Mutating a minibinder against thymidine kinase

The target is a thymidine kinase from the Terrabacteria group.

Target sequence: MGHIETIYGCMFAGKTTELIRRVEGKNVLAFKPKLDNRYSTSHIVSHNGETLKAVLIDTAEEILDHVNGKAEYIAIDEVHFFDIMIGSVCRKLANQGYRIICAGLDLDFRGEPFPPMPYLVAISHSVTHLRAKCVCCGKPATRTQRLIDGQPAHVDDPVIMVGADDLYEPRCVDCHEVRGVRKKMF

Starting binder sequence: QRRRLTEEEREEVRRVIHELAERALENGGKPTEEEWEELGRALSEIRGRPVTLKKVKNLYWFFVGMAQ

Here is the predicted structure of the unmutated complex.
Amino acid sequence: MGHIETIYGCMFAGKTTELIRRVEGKNVLAFKPKLDNRYSTSHIVSHNGETLKAVLIDTAEEILDHVNGKAEYIAIDEVHFFDIMIGSVCRKLANQGYRIICAGLDLDFRGEPFPPMPYLVAISHSVTHLRAKCVCCGKPATRTQRLIDGQPAHVDDPVIMVGADDLYEPRCVDCHEVRGVRKKMF
Amino acid sequence: QRRRLTEEEREEVRRVIHELAERALENGGKPTEEEWEELGRALSEIRGRPVTLKKVKNLYWFFVGMAQ
Repeated sequence: MGHIETIYGCMFAGKTTELIRRVEGKNVLAFKPKLDNRYSTSHIVSHNGETLKAVLIDTAEEILDHVNGKAEYIAIDEVHFFDIMIGSVCRKLANQGYRIICAGLDLDFRGEPFPPMPYLVAISHSVTHLRAKCVCCGKPATRTQRLIDGQPAHVDDPVIMVGADDLYEPRCVDCHEVRGVRKKMF
Repeated sequence: QRRRLTEEEREEVRRVIHELAERALENGGKPTEEEWEELGRALSEIRGRPVTLKKVKNLYWFFVGMAQ
């Protein structure tokens, strides 16, 4: 009996720690996206130093090439970096009896959904929304604040970090700031 | 006021962080306090200005497992 679990939340919410905890002691095959051919590590690593060996993949479909019936669990970290096909892959694997556990960011620094996440959350049999503590006020944080040279990032800034000028921190919705946003009509 | 890093400098940031991450995997999964200080010195050199410990750890975890 297979099913899909999704863990989501902003940076520093503890998603990777929770992913590793759920598969501890289990027969698991783990995956993460290969974001940089030279500088990707082959392990899922928590802030506590817990590690889980992972297969680096470019596309969601590659998961199907590695599954051979031996694992009971499939763990996917950084799931928000895959395209929308990750949802279809997870559904196919669940139908084959695997337990799939995904962890990822729901929202980018602008507060906009990463493309695969709305669909993935909707098809999951269970969903866990982890929150960090807002560094400004201490309330539950659901946003990833991006600061460039101490200032909020502009809405037009690239989503991918490009150097040592950036800082990321958790903030609640009230303290979260992005420059260049037009006043919302709703 | 502050200049942006060149692509060569950004590449060096990625390289230095990756080397520490590979070493940390062999030695308990995360950098030691001494290794954080070493990374801070290397990043400060690349940027040409000081880097706080908070920023050092922020950049490291962003590159290594940025959805923590």

All structures and binding effects described here are computational predictions, not laboratory measurements.

The first mutant is E22D/K55Q. The binder's Glu22, in helix 1, grazes target Thr41, while Lys55, in helix 3, hydrogen-bonds to the backbone of target Ala164 and Asp165. The pair is predicted to destabilize the complex, so the starting design remains the parent. Asp22 stays peripheral, but Gln55 gives up those bonds to rest on target Leu167, and binder Asn58 loses some packing. These losses may explain the decline.

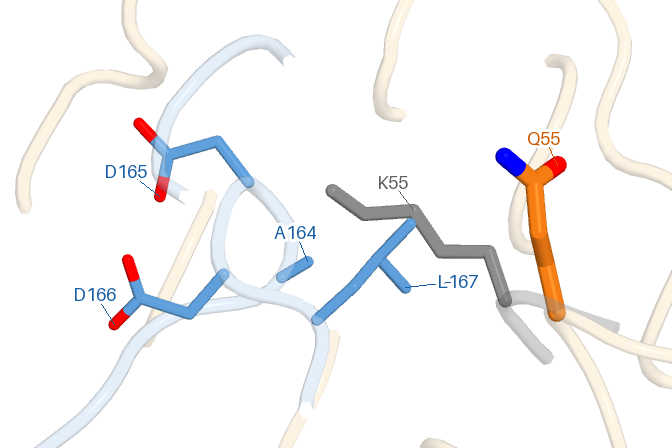
K55Q beside target Ala164, Asp165 and Leu167, with the old side chain gray, the new one orange and target residues blue. In every panel, a dashed line is a polar contact in that particular model; the description keeps to bonds found in a majority of the models.

L25I/F62V alters Leu25 in helix 1, which lies against target Thr41, His43 and Thr51, and Phe62 in helix 3, which meets target Met11 and Tyr168. With these mutations, the predicted verdict is improvement, and the mutant becomes the parent. Ile25 trades Thr51 for Val45, Val62 keeps both partners, and binder Phe63 reaches target Tyr39. Compact, branched side chains may fit these surfaces better, though neither mutation is tested alone.

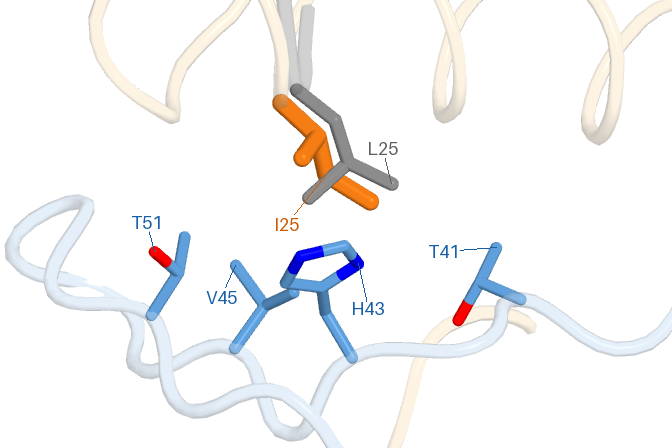
L25I with target Thr41, His43, Val45 and Thr51.

A21E replaces a helix 1 alanine that only brushes target Thr41. The resulting binder is modelled to be about as tight as the parent, which is retained. Glu21 gains a hydrogen bond to Thr41, but the cost of shedding water from a carboxylate may cancel the benefit.

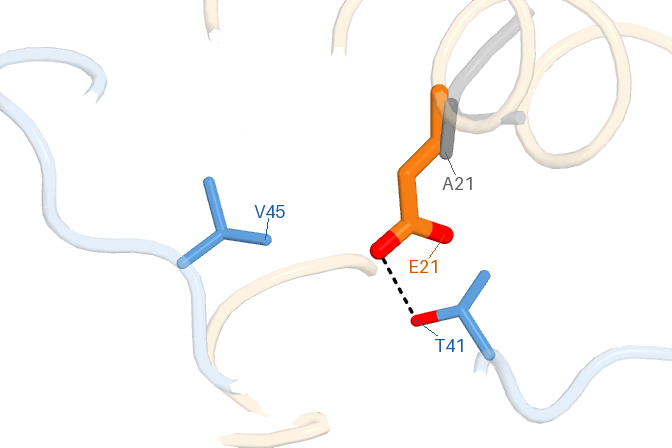
A21E near target Thr41 and Val45.

R3Y/E11D changes Arg3, in the N-terminal loop and scarcely touching target Asp165, and Glu11 in helix 1, which forms a salt bridge with target Arg38 and a hydrogen bond with Tyr39. The mutant is expected to track the parent closely and is set aside. Tyr3 finds no lasting partner, while Asp11 preserves both interactions, suggesting that either acid serves here.

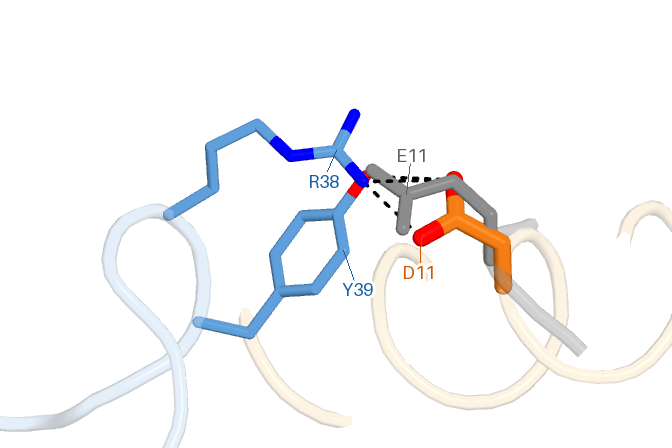
E11D with target Arg38 and Tyr39.

In W61N/Q68I, the binder gives up Trp61 of helix 3, which rests on target Ser46 and His47, and the C-terminal Gln68, which lies against target Phe81. This variant engages the target far less strongly in the prediction and is dropped. Asn61 merely skims target Phe12, and Ile68 target Met11. Losing the broad indole surface is a plausible cause, although both positions lose packing.

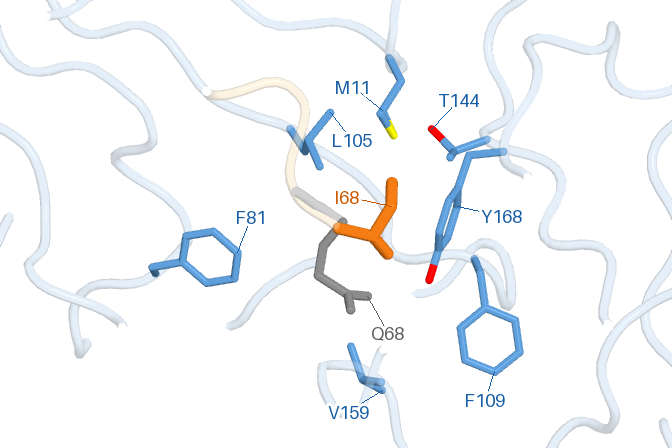
Q68I and its target surroundings, including Met11, Phe81 and Leu105.

L5M/I25F substitutes Leu5, an N-terminal loop residue touching target Ala164, and Ile25, seated on target Thr41, His43 and Val45. The computed outcome is a greatly destabilized complex, and the parent stands. Met5 hardly reaches the target, while Phe25 keeps the same three neighbors. The contacts do not readily explain so large a drop; the ring may be too bulky, but Met5 could share the blame.

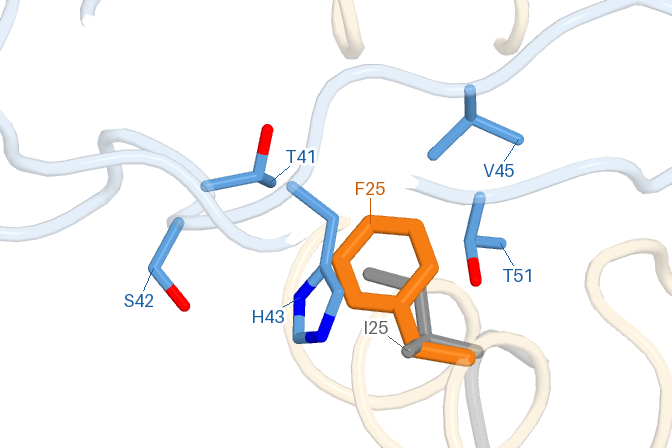
I25F with target Thr41, His43, Val45 and Thr51.

R10S/R49Q removes two arginines: Arg10 in helix 1 leans on target Gly163, and Arg49, in the loop after helix 2, grazes target Asp149. The predicted verdict is essentially no change, and the parent is kept. Ser10 barely reaches target Ala164 and Gln49 has no steady contact, so neither arginine seems essential.

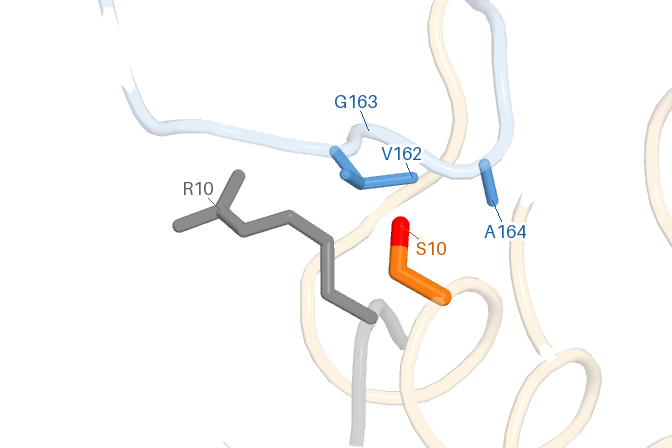
R10S beside target Val162, Gly163 and Ala164.

L5F revisits the loop leucine that touches target Ala164. The mutant is computed to bind about as tightly as the parent and is not adopted. Phe5 covers both Ala164 and Asp165, so this position appears to accept extra bulk without rewarding it.

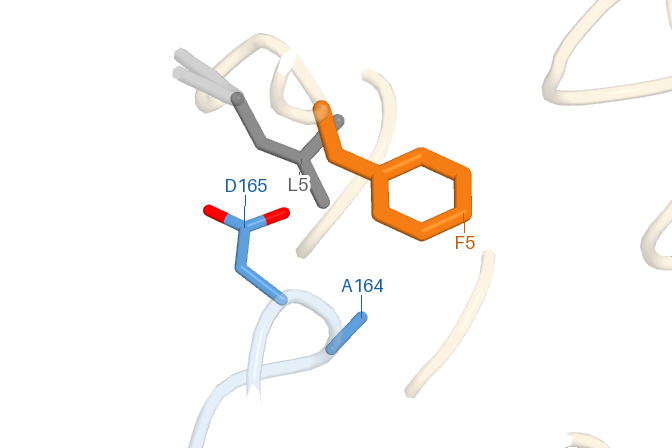
L5F against target Ala164 and Asp165.

M66S shortens Met66, which sits in the binder's C-terminal tail against target Phe12 and His47. With this mutation the binder is expected to outbind the parent, and it is carried forward. Ser66 hydrogen-bonds to the backbone of target Val45, while binder Gln68 gains a backbone-to-backbone bond with Phe12 and packs against His47. A small polar residue probably lets the tail settle where it can form these bonds.

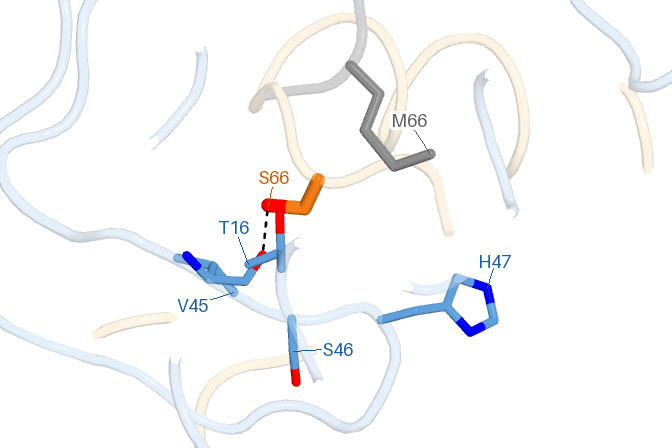
M66S near target Val45, Ser46 and His47, with the parent superposed on the mutant's pose.

R14F/H18Y replaces Arg14 and His18, two helix 1 residues that lie against target Tyr39. The modelled variant engages the target about as strongly as the parent, which stays. Both new rings keep that contact, and Tyr18 extends to target Ser40 and Thr41, but the tail loses its backbone bond to Phe12. Gains and losses may offset one another.

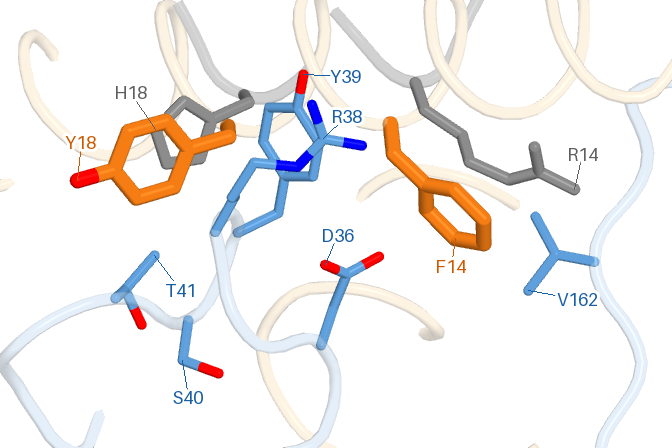
R14F/H18Y around target Tyr39, Ser40 and Thr41.

E11K/N58A alters Glu11, the partner of target Arg38 and Tyr39, and Asn58 in helix 3, which packs against target Leu167 and hydrogen-bonds to the backbone of Tyr168. The pair is predicted to destabilize the complex severely and is discarded. Lys11 puts a positive charge beside Arg38, and Ala58 cannot make the side-chain hydrogen bond. Repulsion fits the earlier tolerance of aspartate at position 11, but either mutation could dominate.

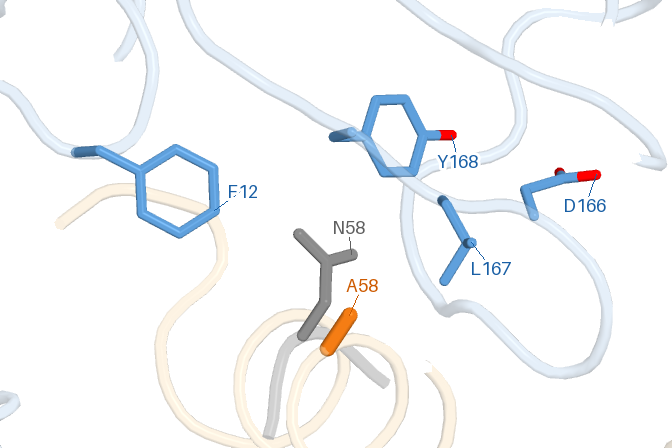
N58A beside target Leu167 and Tyr168.

A67L/Q68R enlarges the last two tail residues. Both make backbone bonds with target Phe12; Ala67 also touches target Met11, and Gln68 target Gly14 and His47. The computed verdict is impairment, leaving the parent in place. Both bonds disappear, Leu67 retains only Met11, and Arg68 makes glancing contacts, including one with the like-charged target Lys15. Larger side chains probably unseat the tail.

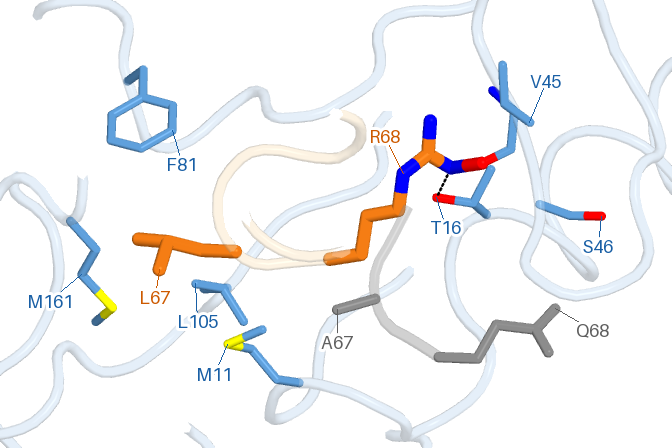
A67L/Q68R near target Met11, Thr16 and Val45, with the parent superposed on the mutant's pose.

I25V/F63V trims Ile25, on target Thr41, His43 and Val45, and Phe63 of helix 3, on target Tyr39. The result is a looser binder by prediction, and it is not kept. Val25 touches only His43 and Thr51, Val63 leaves Tyr39, and binder Glu11 and Arg14 also lose contacts with that tyrosine. Both sites may be underfilled.

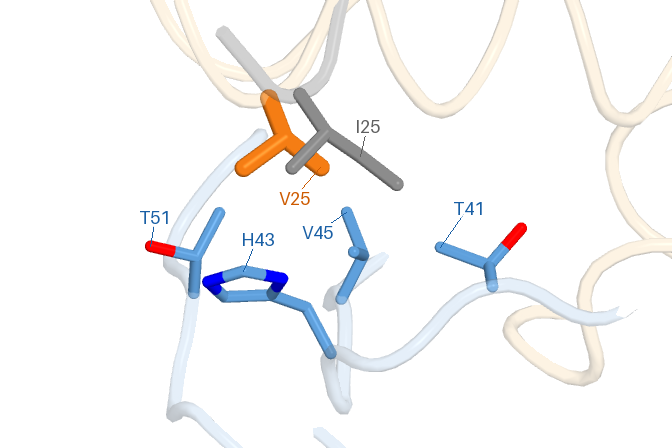
I25V with target Thr41, His43, Val45 and Thr51.

K55L/Q68S changes Lys55, which now forms a salt bridge and a backbone hydrogen bond with target Asp165 and touches Leu167, together with Gln68, bonded to target Phe12. The mutant is expected to outbind the parent and replaces it. Leu55 keeps only Leu167, neighboring Lys54 gains a salt bridge with target Glu169, and Ser68 hydrogen-bonds to target Glu78 and, through its backbone, Lys15. Lysine is thus dispensable at 55, and leucine may suit Leu167 better than glutamine does, though the newly anchored tail could account for the gain.

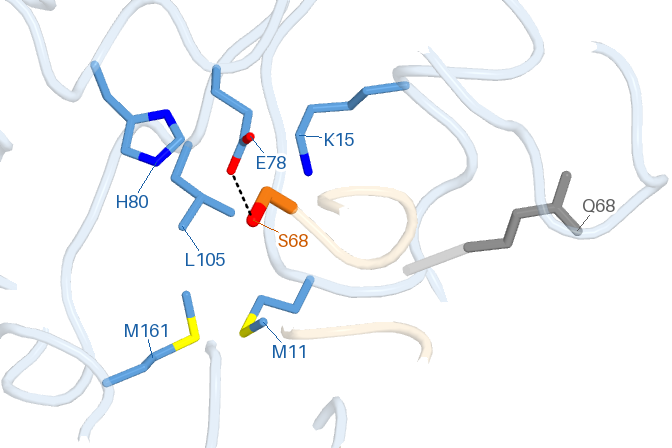
Q68S near target Lys15, Glu78 and His80, with the parent superposed on the mutant's pose.

I25N puts a polar amide in place of the isoleucine resting on target Thr41, His43 and Val45. The modelled variant engages the target far less strongly, and the parent is retained. Asn25 touches only His43, and the distant salt bridge from Lys54 to target Glu169 is lost. Since this mutation stands alone, it is good evidence that the patch prefers a nonpolar side chain.

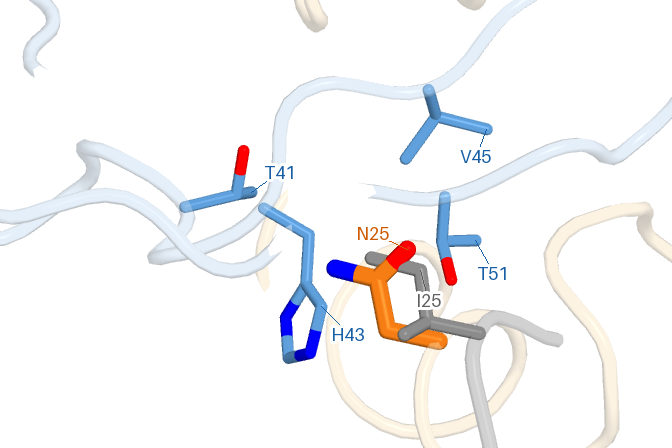
I25N with target Thr41, His43, Val45 and Thr51.

The best design overall carries L25I/K55L/F62V/M66S/Q68S. It is predicted to bind far better than the starting design, with a confidently modelled interface.

Final binder sequence: QRRRLTEEEREEVRRVIHELAERAIENGGKPTEEEWEELGRALSEIRGRPVTLKLVKNLYWVFVGSAS

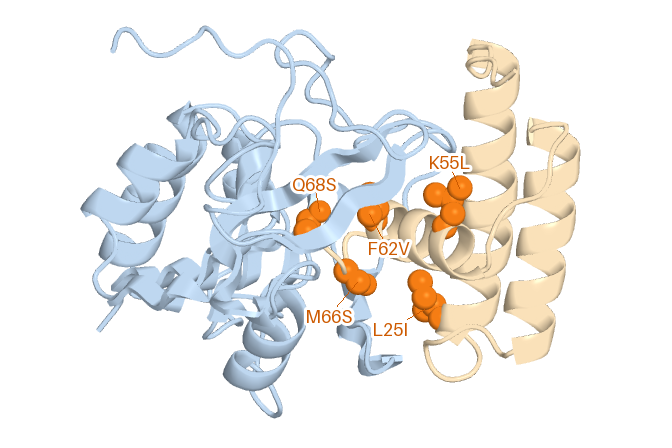
The final complex, with the target pale blue, the binder pale orange and side chains that differ from the start as orange spheres.

On helix 1, the predictions favor a medium-sized hydrophobic residue at position 25, with isoleucine against target Thr41, His43 and Val45, and an acid at position 11 facing target Arg38. On helix 3, they favor keeping Asn58 for the backbone of target Tyr168, Trp61 for His47 and Phe63 for Tyr39, with Leu55 on target Leu167 and Val62 on Met11, Met161 and Tyr168. These helix 3 preferences all rest on paired mutations. In the tail they favor small residues, Ser66, Ala67 and Ser68, which hydrogen-bond to target Val45, Phe12, Lys15 and Glu78.

The clearest thing to avoid is asparagine at 25. Mutants with phenylalanine or valine there, lysine at 11, or leucine and arginine ending the tail also fare worse in the predictions, though each carries more than one mutation. Extra contacts at binder positions 5, 18 and 21 bring no evident predicted gain.